Biochemist: The target is the molybdopterin guanine dinucleotide biosynthesis accessory protein MobB from Paenibacillus.

Target sequence: MPMTKVIGFAGYSGSGKTTIISSVLHLLKMKDYQVAVIKHDAHGHYKEETGADSTLFIQKGADSVITVSPDGLHTFEKQADFKIEKLIASLESMDYILIEGFKMAGHPKIIVFRTEGQRDILAHLEELEVQPIAIATDMDFSHKSIPVLNLNNPQLIVDFILALNP

Starting minibinder: SDIEIIEVTLFDTVNGRDVTITVRFTIDDETNRVRIEIEMRDENGDVTFSETLDMDPDIIDLELMRLNDDGTFTMRVGDETITMRQ

Predicted complex (target, then binder):
Amino acid sequence: MPMTKVIGFAGYSGSGKTTIISSVLHLLKMKDYQVAVIKHDAHGHYKEETGADSTLFIQKGADSVITVSPDGLHTFEKQADFKIEKLIASLESMDYILIEGFKMAGHPKIIVFRTEGQRDILAHLEELEVQPIAIATDMDFSHKSIPVLNLNNPQLIVDFILALNP
Amino acid sequence: SDIEIIEVTLFDTVNGRDVTITVRFTIDDETNRVRIEIEMRDENGDVTFSETLDMDPDIIDLELMRLNDDGTFTMRVGDETITMRQ
Repeated sequence: MPMTKVIGFAGYSGSGKTTIISSVLHLLKMKDYQVAVIKHDAHGHYKEETGADSTLFIQKGADSVITVSPDGLHTFEKQADFKIEKLIASLESMDYILIEGFKMAGHPKIIVFRTEGQRDILAHLEELEVQPIAIATDMDFSHKSIPVLNLNNPQLIVDFILALNP
Repeated sequence: SDIEIIEVTLFDTVNGRDVTITVRFTIDDETNRVRIEIEMRDENGDVTFSETLDMDPDIIDLELMRLNDDGTFTMRVGDETITMRQ
């Protein structure tokens, strides 16, 4: 029985992940696969303007905290009840699900970077015990145990994805 | 205000038609609401169907988003069932 394949693409802004997802999507569609794309924009309008003193205000409800600083807007954090795992499960009729973002989720991920500064995402994922299934980059880069794919050759990335076991 | 957006796009290849279904979840932490916007677009990019739901995030139970073989789209979320036809 065919199973939906879920592949995430994780990288910093400007790494080329959106471009490669579009190219991979195009190539999969040319092979008549049913594909869904999930995009996550969690960049809320949070602003931390200074390191000035903070004033903690009344906590409203069990899961909310409002903090006011004399210098600026405060961190307000709500736990989202909507989870990526439910999204993935709801799409089981698809052949492929391509995910942009959600670095912390449990699905297999291809890490994308184009610059030395962006490469530190690998160290961050190692700290979180997340091991990618491949690395896509246009830099001269190699890894002992993780396949490294040419970011500028989407067909190679599609070939890798098609070869994955469920 | 902090806005979280999750957008799911399903690409329909059934019957050789190039149709897309986009489901956008807008999570607004100031209002404590989730807006769900569903659009179906034909091969020219024109919207042929749309639906908007506004729900309490505590009661959202997303069970299904299916692109059916006949080209229809079915979504089950909470007690709502939406079927969109071309």

Structural biologist: Every structure and binding change here is a computational prediction, not an experimental observation.

Biochemist: Round one is Leu10Met, in the binder's first strand, where leucine rests against target Leu91 and Met94. What happens?

Structural biologist: The modelled interface improves, making this the reference. Methionine keeps both partners, and binder Asp12 now meets target Gln34. A longer, more flexible side chain may settle better into this hydrophobic patch.

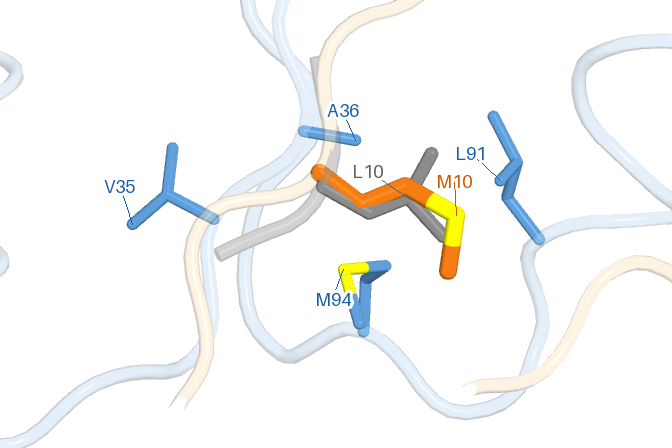
Leu10Met near target Leu91 and Met94, with the old side chain gray, the new one orange and target residues blue. Throughout, dashed lines are the polar contacts of just the one model drawn; the discussion ignores those that don't recur across predictions.

Biochemist: Next come Phe11Tyr and Glu63Arg. The phenylalanine lies against target Leu25, Lys29 and Val37 and pairs its backbone with Val35; the loop glutamate grazes target Ala89 and Ser90.

Structural biologist: The predicted effect is positive, and both are carried forward. Tyrosine preserves the ring's contacts and adds side-chain contact with target Val35, while arginine stays peripheral. Binder Asp29 also gains a salt bridge to target Lys78. Fuller aromatic packing could explain the gain, but neither mutation is isolated.

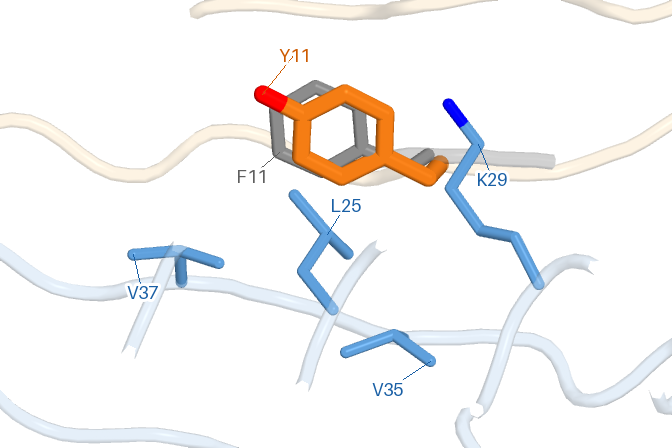
Phe11Tyr beside target Leu25, Lys29, Val35 and Val37.

Biochemist: What about Ile5Ser, Ile6Leu and Arg63Ser? In the first strand, Ile5 pairs with target Asp41 and touches His43, and Ile6 contacts target Phe82 and Phe102. Arg63 only brushes the surface.

Structural biologist: The modelled interface deteriorates sharply, leaving no reliable binding arrangement. Beta-branched isoleucines favor strands, so replacing two may loosen the pairing, though the blame cannot be divided.

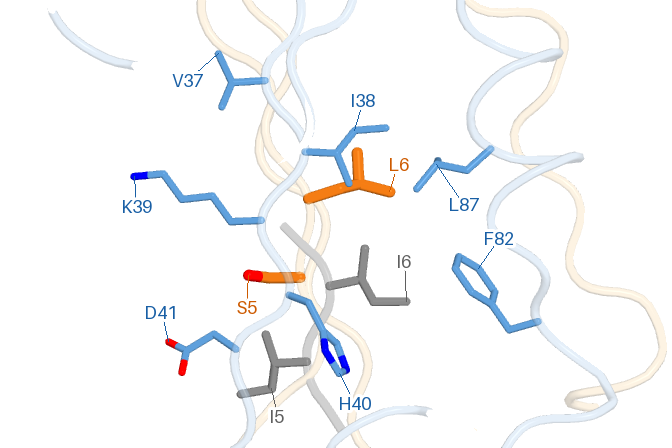
Ile5Ser and Ile6Leu overlaid on the earlier pose, near target His40, Asp41 and Phe82.

Biochemist: And Asp61Glu with Arg66Ile? The loop aspartate forms a salt bridge with target Lys86, and the arginine, in strand five, leans on target Ser93.

Structural biologist: The predicted effect is strongly negative, and the binder cannot be placed with confidence. Glutamate retains the charge but reaches farther, while isoleucine puts a hydrophobic group by a polar residue. Either might be responsible.

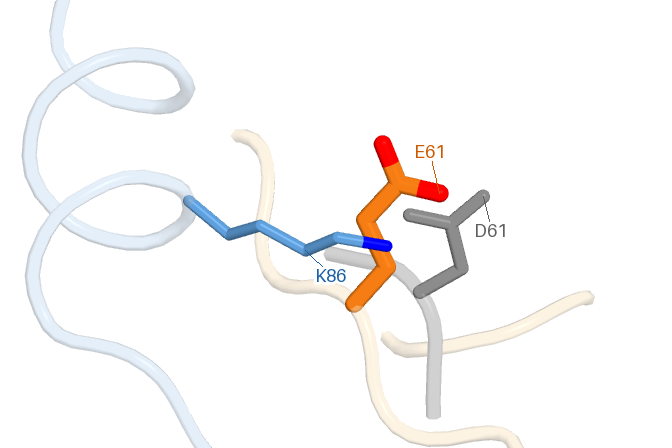
Asp61Glu overlaid on the earlier pose, beside target Lys86.

Biochemist: Round five combines Phe25Tyr and Leu62Phe. Phe25, in strand two, meets target Phe82, and the loop's Leu62 meets target Leu87 and Ser90.

Structural biologist: This variant is predicted to bind far more weakly, with no dependable pose. Both side chains grow, so crowding is plausible, as is the cost of burying a hydroxyl.

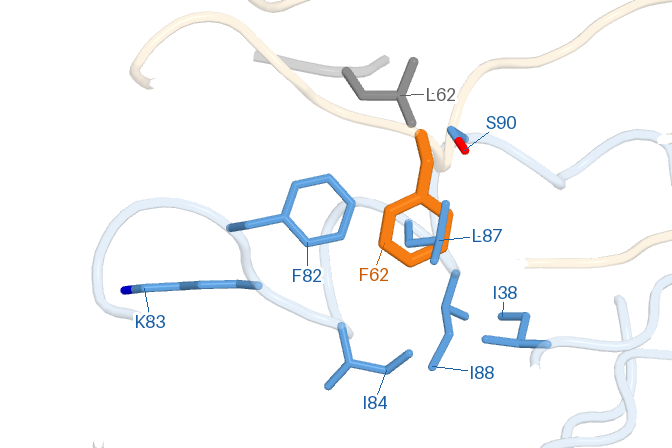
Leu62Phe overlaid on the earlier pose, near target Phe82, Leu87 and Ser90.

Biochemist: How does Phe25Met fare alone, replacing that ring against target Phe82?

Structural biologist: The modelled interface deteriorates badly. Methionine contacts target Leu87 instead, the salt bridges to target Lys78 and Lys86 vanish, and binder Tyr11 loses its packing against target Val35. The site seems to need phenylalanine's flat, nonpolar ring.

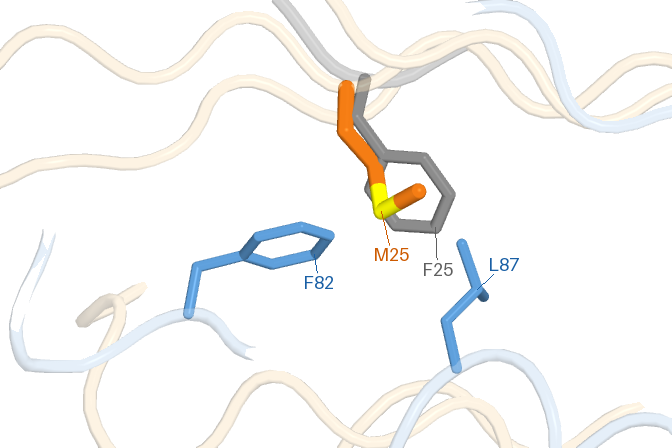
Phe25Met with target Phe82 and Leu87.

Biochemist: Then Ile3Leu, Arg63Ala and Met65Ala. Ile3, in the first strand, skims target Ala42 and His43, and Arg63 skims target Ala89 and Ser90. The loop's Met65 sits against target Leu91 and hydrogen-bonds, backbone to backbone, with Ser90.

Structural biologist: The predicted effect is heavily negative. Leu3 and Ala63 remain marginal, and Ala65 has no lasting contact. Hydrogen bonds appear to target His45 and Lys29, but the Lys78 and Lys86 salt bridges go. Losing the loop's anchor may matter, though three simultaneous mutations leave that open.

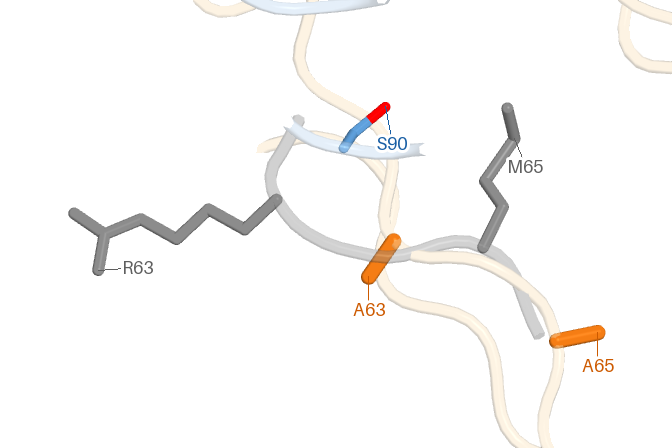
Met65Ala and Arg63Ala near target Ser90, with the old binder overlaid on the new pose.

Biochemist: What does Tyr11Ile do? That tyrosine covers target Leu25, Lys29, Val35 and Val37.

Structural biologist: The design is predicted to bind much more weakly. Isoleucine keeps the backbone pairing and reaches target Leu25 and Lys29, but packs against neither valine. The binder shifts, losing those same two salt bridges. A compact, branched side chain apparently cannot span what a ring does.

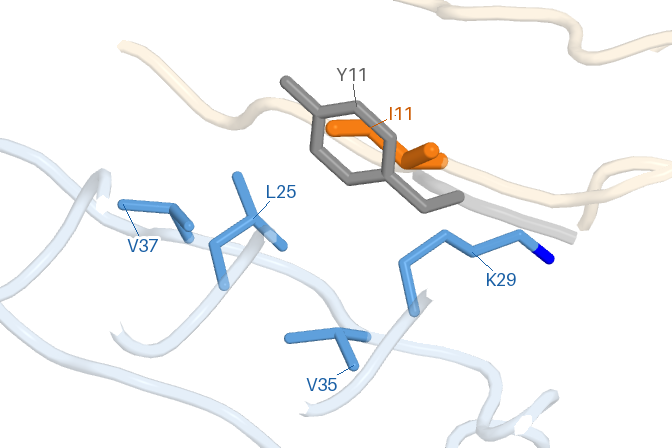
Tyr11Ile among target Leu25, Lys29, Val35 and Val37.

Biochemist: Round nine is Asp2Arg, near the binder's N-terminus, where aspartate forms a salt bridge with target Lys78.

Structural biologist: The modelled interface deteriorates severely, and no trustworthy pose emerges. A bulky positive side chain probably meets repulsion from that lysine.

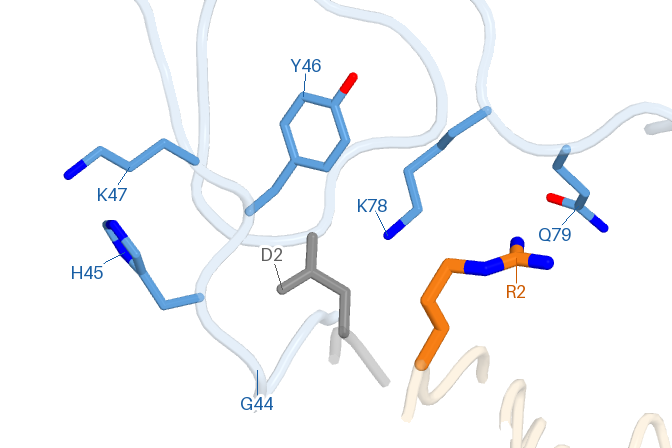
Asp2Arg overlaid on the earlier pose, near target His45, Lys47 and Lys78.

Biochemist: And Asp12Phe, in the first strand? The aspartate touches target Gln34 and hydrogen-bonds to it.

Structural biologist: This is predicted to bind more tightly and becomes the reference. The ring lies against target Gln34 and Met94. Binder Tyr11 and Thr13 gain hydrogen bonds to target Lys29, and Thr13 another to Gln34, although binder Asp29 loses its salt bridge. Extending the hydrophobic contact likely secures this end of the strand.

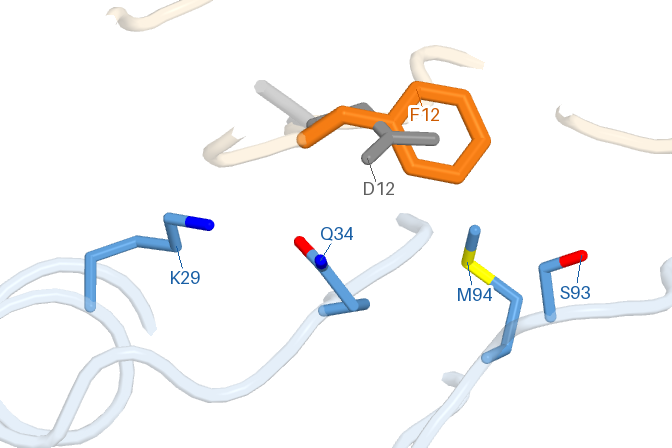
Asp12Phe near target Lys29, Gln34 and Met94.

Biochemist: What of Asp29Tyr, at a loop position now without a steady partner?

Structural biologist: The predicted effect is neutral, so the reference stands. Tyrosine reaches target Asp81, but a ring against a charged residue presumably earns little.

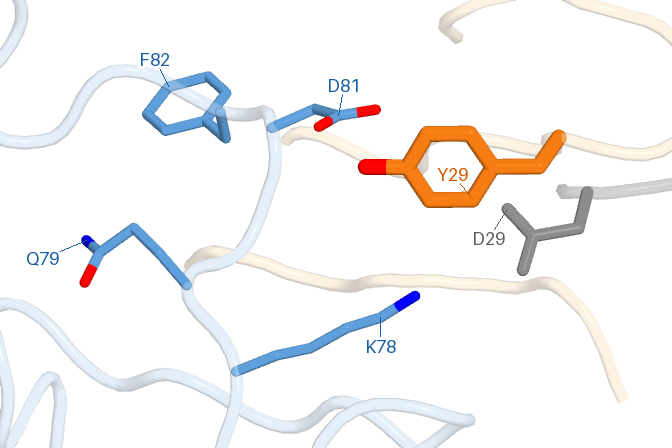
Asp29Tyr near target Lys78, Asp81 and Phe82.

Biochemist: And Asp2Asn? In this reference, the aspartate rests on target Gly44 and His45 and hydrogen-bonds to the histidine's backbone.

Structural biologist: The modelled interface holds about level, and the mutation is set aside. Asparagine only grazes target Gly44, suggesting that those contacts and the negative charge are dispensable here.

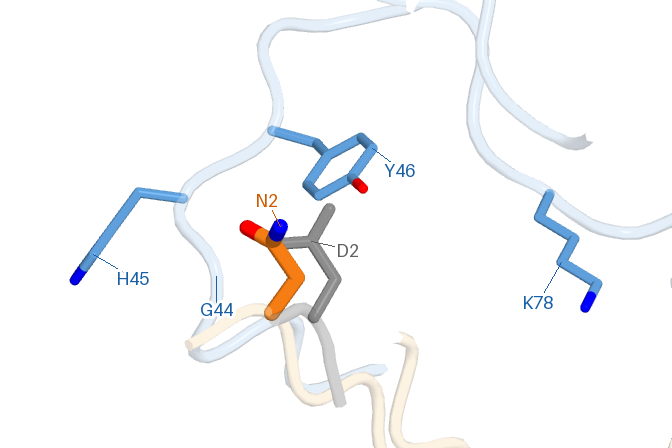
Asp2Asn near target Gly44, His45 and Lys78.

Biochemist: Next is Leu64Asn, a loop residue lying against target Glu92.

Structural biologist: Predicted binding is essentially unchanged, and so is the reference. Asparagine hydrogen-bonds to that glutamate, while binder Leu62 loses target Leu87. The gain and loss may cancel.

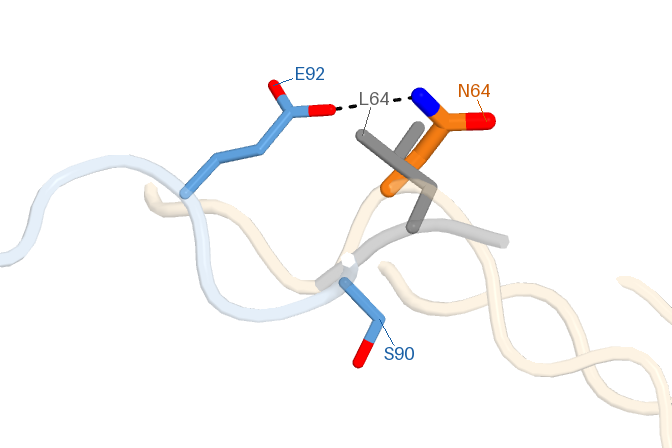
Leu64Asn beside target Ser90 and Glu92.

Biochemist: Round fourteen combines Asp2Asn, Asp29Tyr and Met65Ala. Asp2 contacts target Gly44 and His45, and Asp29 has no regular partner. Met65 touches target Leu91 and makes backbone hydrogen bonds with Ser90 and Glu92.

Structural biologist: The modelled interface improves, and all three enter the reference. Asn2 hardly engages, Tyr29 meets target His45 and Ala80, and Ala65's backbone bonds to target Ser93. Binder Ile6 and Phe25 gain target Leu87, and Ile59 gains target Phe82, while contacts with Glu92 fade. Perhaps the loop reseats, allowing closer hydrophobic packing. But the first two mutations are neutral singly, and Met65Ala also appears in round seven's setback, so the benefit may depend on context.

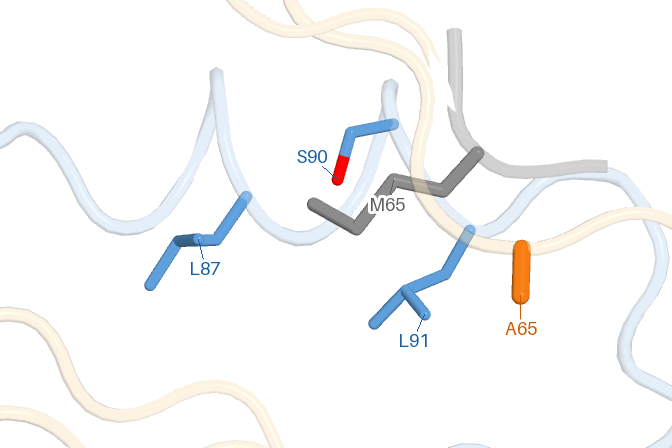
Met65Ala near target Leu87, Ser90 and Leu91.

Biochemist: What about Leu64Phe? The leucine now nestles against target Ser90 and Leu91, with a backbone bond to the serine.

Structural biologist: The predicted effect is strongly negative. Phenylalanine keeps those contacts and adds target Leu87, but binder Ile27 and Ile59 lose target Phe82, and binder Thr13 loses its bond to target Gln34. The larger ring may act as a wedge.

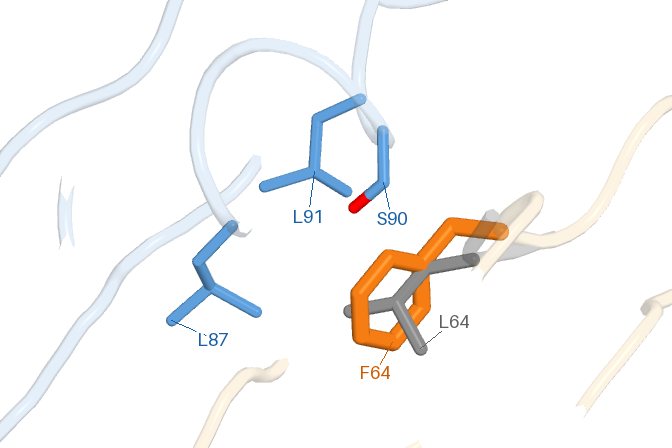
Leu64Phe against target Leu87, Ser90 and Leu91.

Biochemist: And Phe12Ala with Arg66Tyr? Phe12 rests on target Met94, while Arg66 just reaches target Ser93.

Structural biologist: The pair is predicted to bind more weakly. Alanine merely brushes target Lys29 and Gln34, Tyr66 finds no stable partner, and binder Tyr11 loses its packing on target Val35. Uncovering Met94 is a likely cause, consistent with round ten, though Arg66Tyr could contribute.

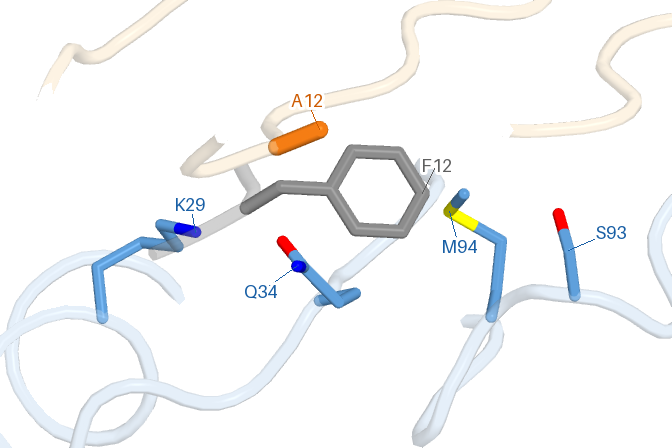
Phe12Ala near target Lys29, Gln34 and Met94.

Biochemist: How about Leu62Pro, where the loop leucine contacts target Lys86 and Ser90?

Structural biologist: The modelled interface deteriorates. Proline scarcely reaches the serine. Binder Ile6 loses target Leu87, and Ile59 loses target Phe82 and Lys86, although binder Ile60 picks up Phe82. Proline's short, rigid ring probably reshapes the loop.

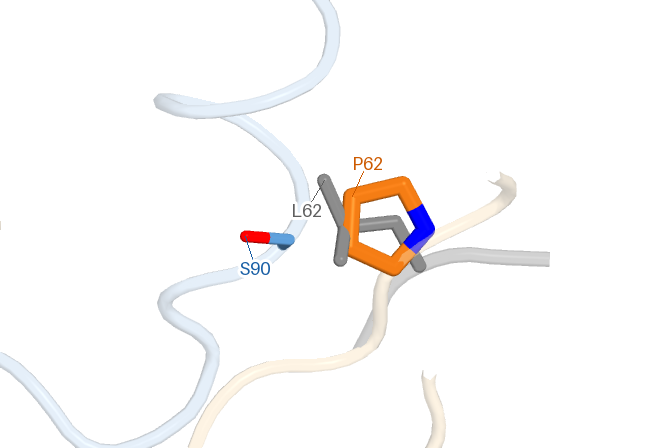
Leu62Pro near target Ser90, with the old binder overlaid on the new pose.

Biochemist: And Ala65Thr, given that alanine's backbone hydrogen bond to target Ser93?

Structural biologist: Here the predicted effect is negative. Threonine gives up the bond, and binder Ile6 and Ile59 lose the same partners as with Leu62Pro. Branching next to the backbone may disfavor this loop conformation.

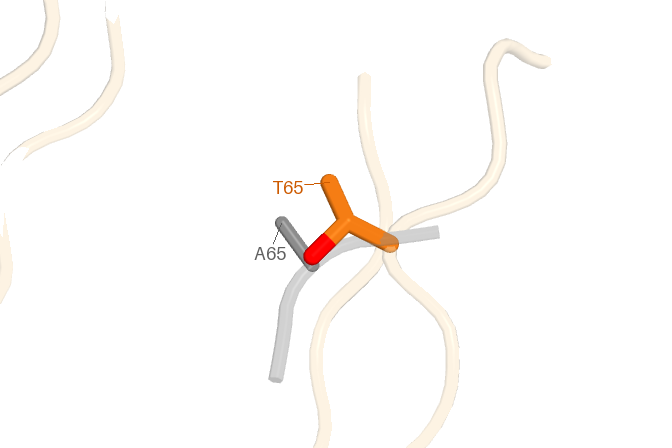
Ala65Thr, with no target residue close enough to be drawn.

Biochemist: Which design comes out best overall?

Structural biologist: Round fourteen's, carrying Asp2Asn, Leu10Met, Phe11Tyr, Asp12Phe, Asp29Tyr, Glu63Arg and Met65Ala. It is predicted to bind far more tightly than the starting design, with a confidently modelled interface.

Its sequence is: SNIEIIEVTMYFTVNGRDVTITVRFTIDYETNRVRIEIEMRDENGDVTFSETLDMDPDIIDLRLARLNDDGTFTMRVGDETITMRQ

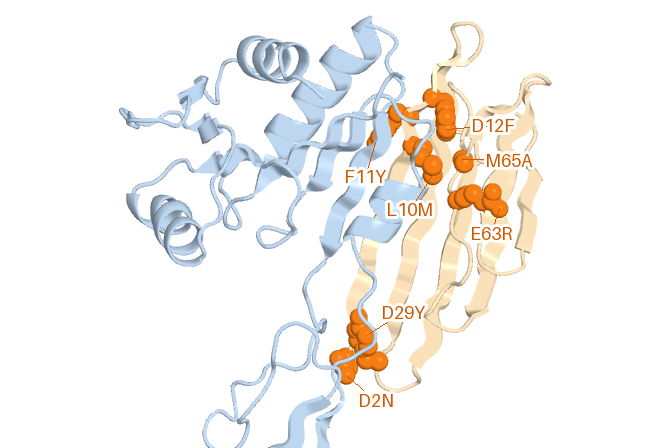
The final complex, with the target pale blue, the binder pale orange and side chains that differ from the start as orange spheres.

Biochemist: So what does this target want from a binder?

Structural biologist: The predictions favor a strand whose residues 5, 7, 9 and 11 pair with the backbone of target Asp41, Lys39, Val37 and Val35. Hydrophobic side chains flank that pairing. Binder Ile6, Val8, Phe25, Ile27 and Ile59 cover the patch formed by target Ile38, Phe82, Leu87 and Phe102, while binder Met10 and Phe12 share target Met94. Position 11 needs an aromatic ring across target Leu25, Lys29, Val35 and Val37.

Against target Lys86, Ser90 and Leu91, the predictions favor leucines at binder positions 62 and 64, followed by alanine in this combination. Binder positions 2 and 29 tolerate some variation, and salt bridges appear negotiable. They disfavor arginine at 2, trading the rings at 11 or 25 for nonaromatic side chains, and disturbing the loop with proline at 62, phenylalanine at 64 or threonine at 65.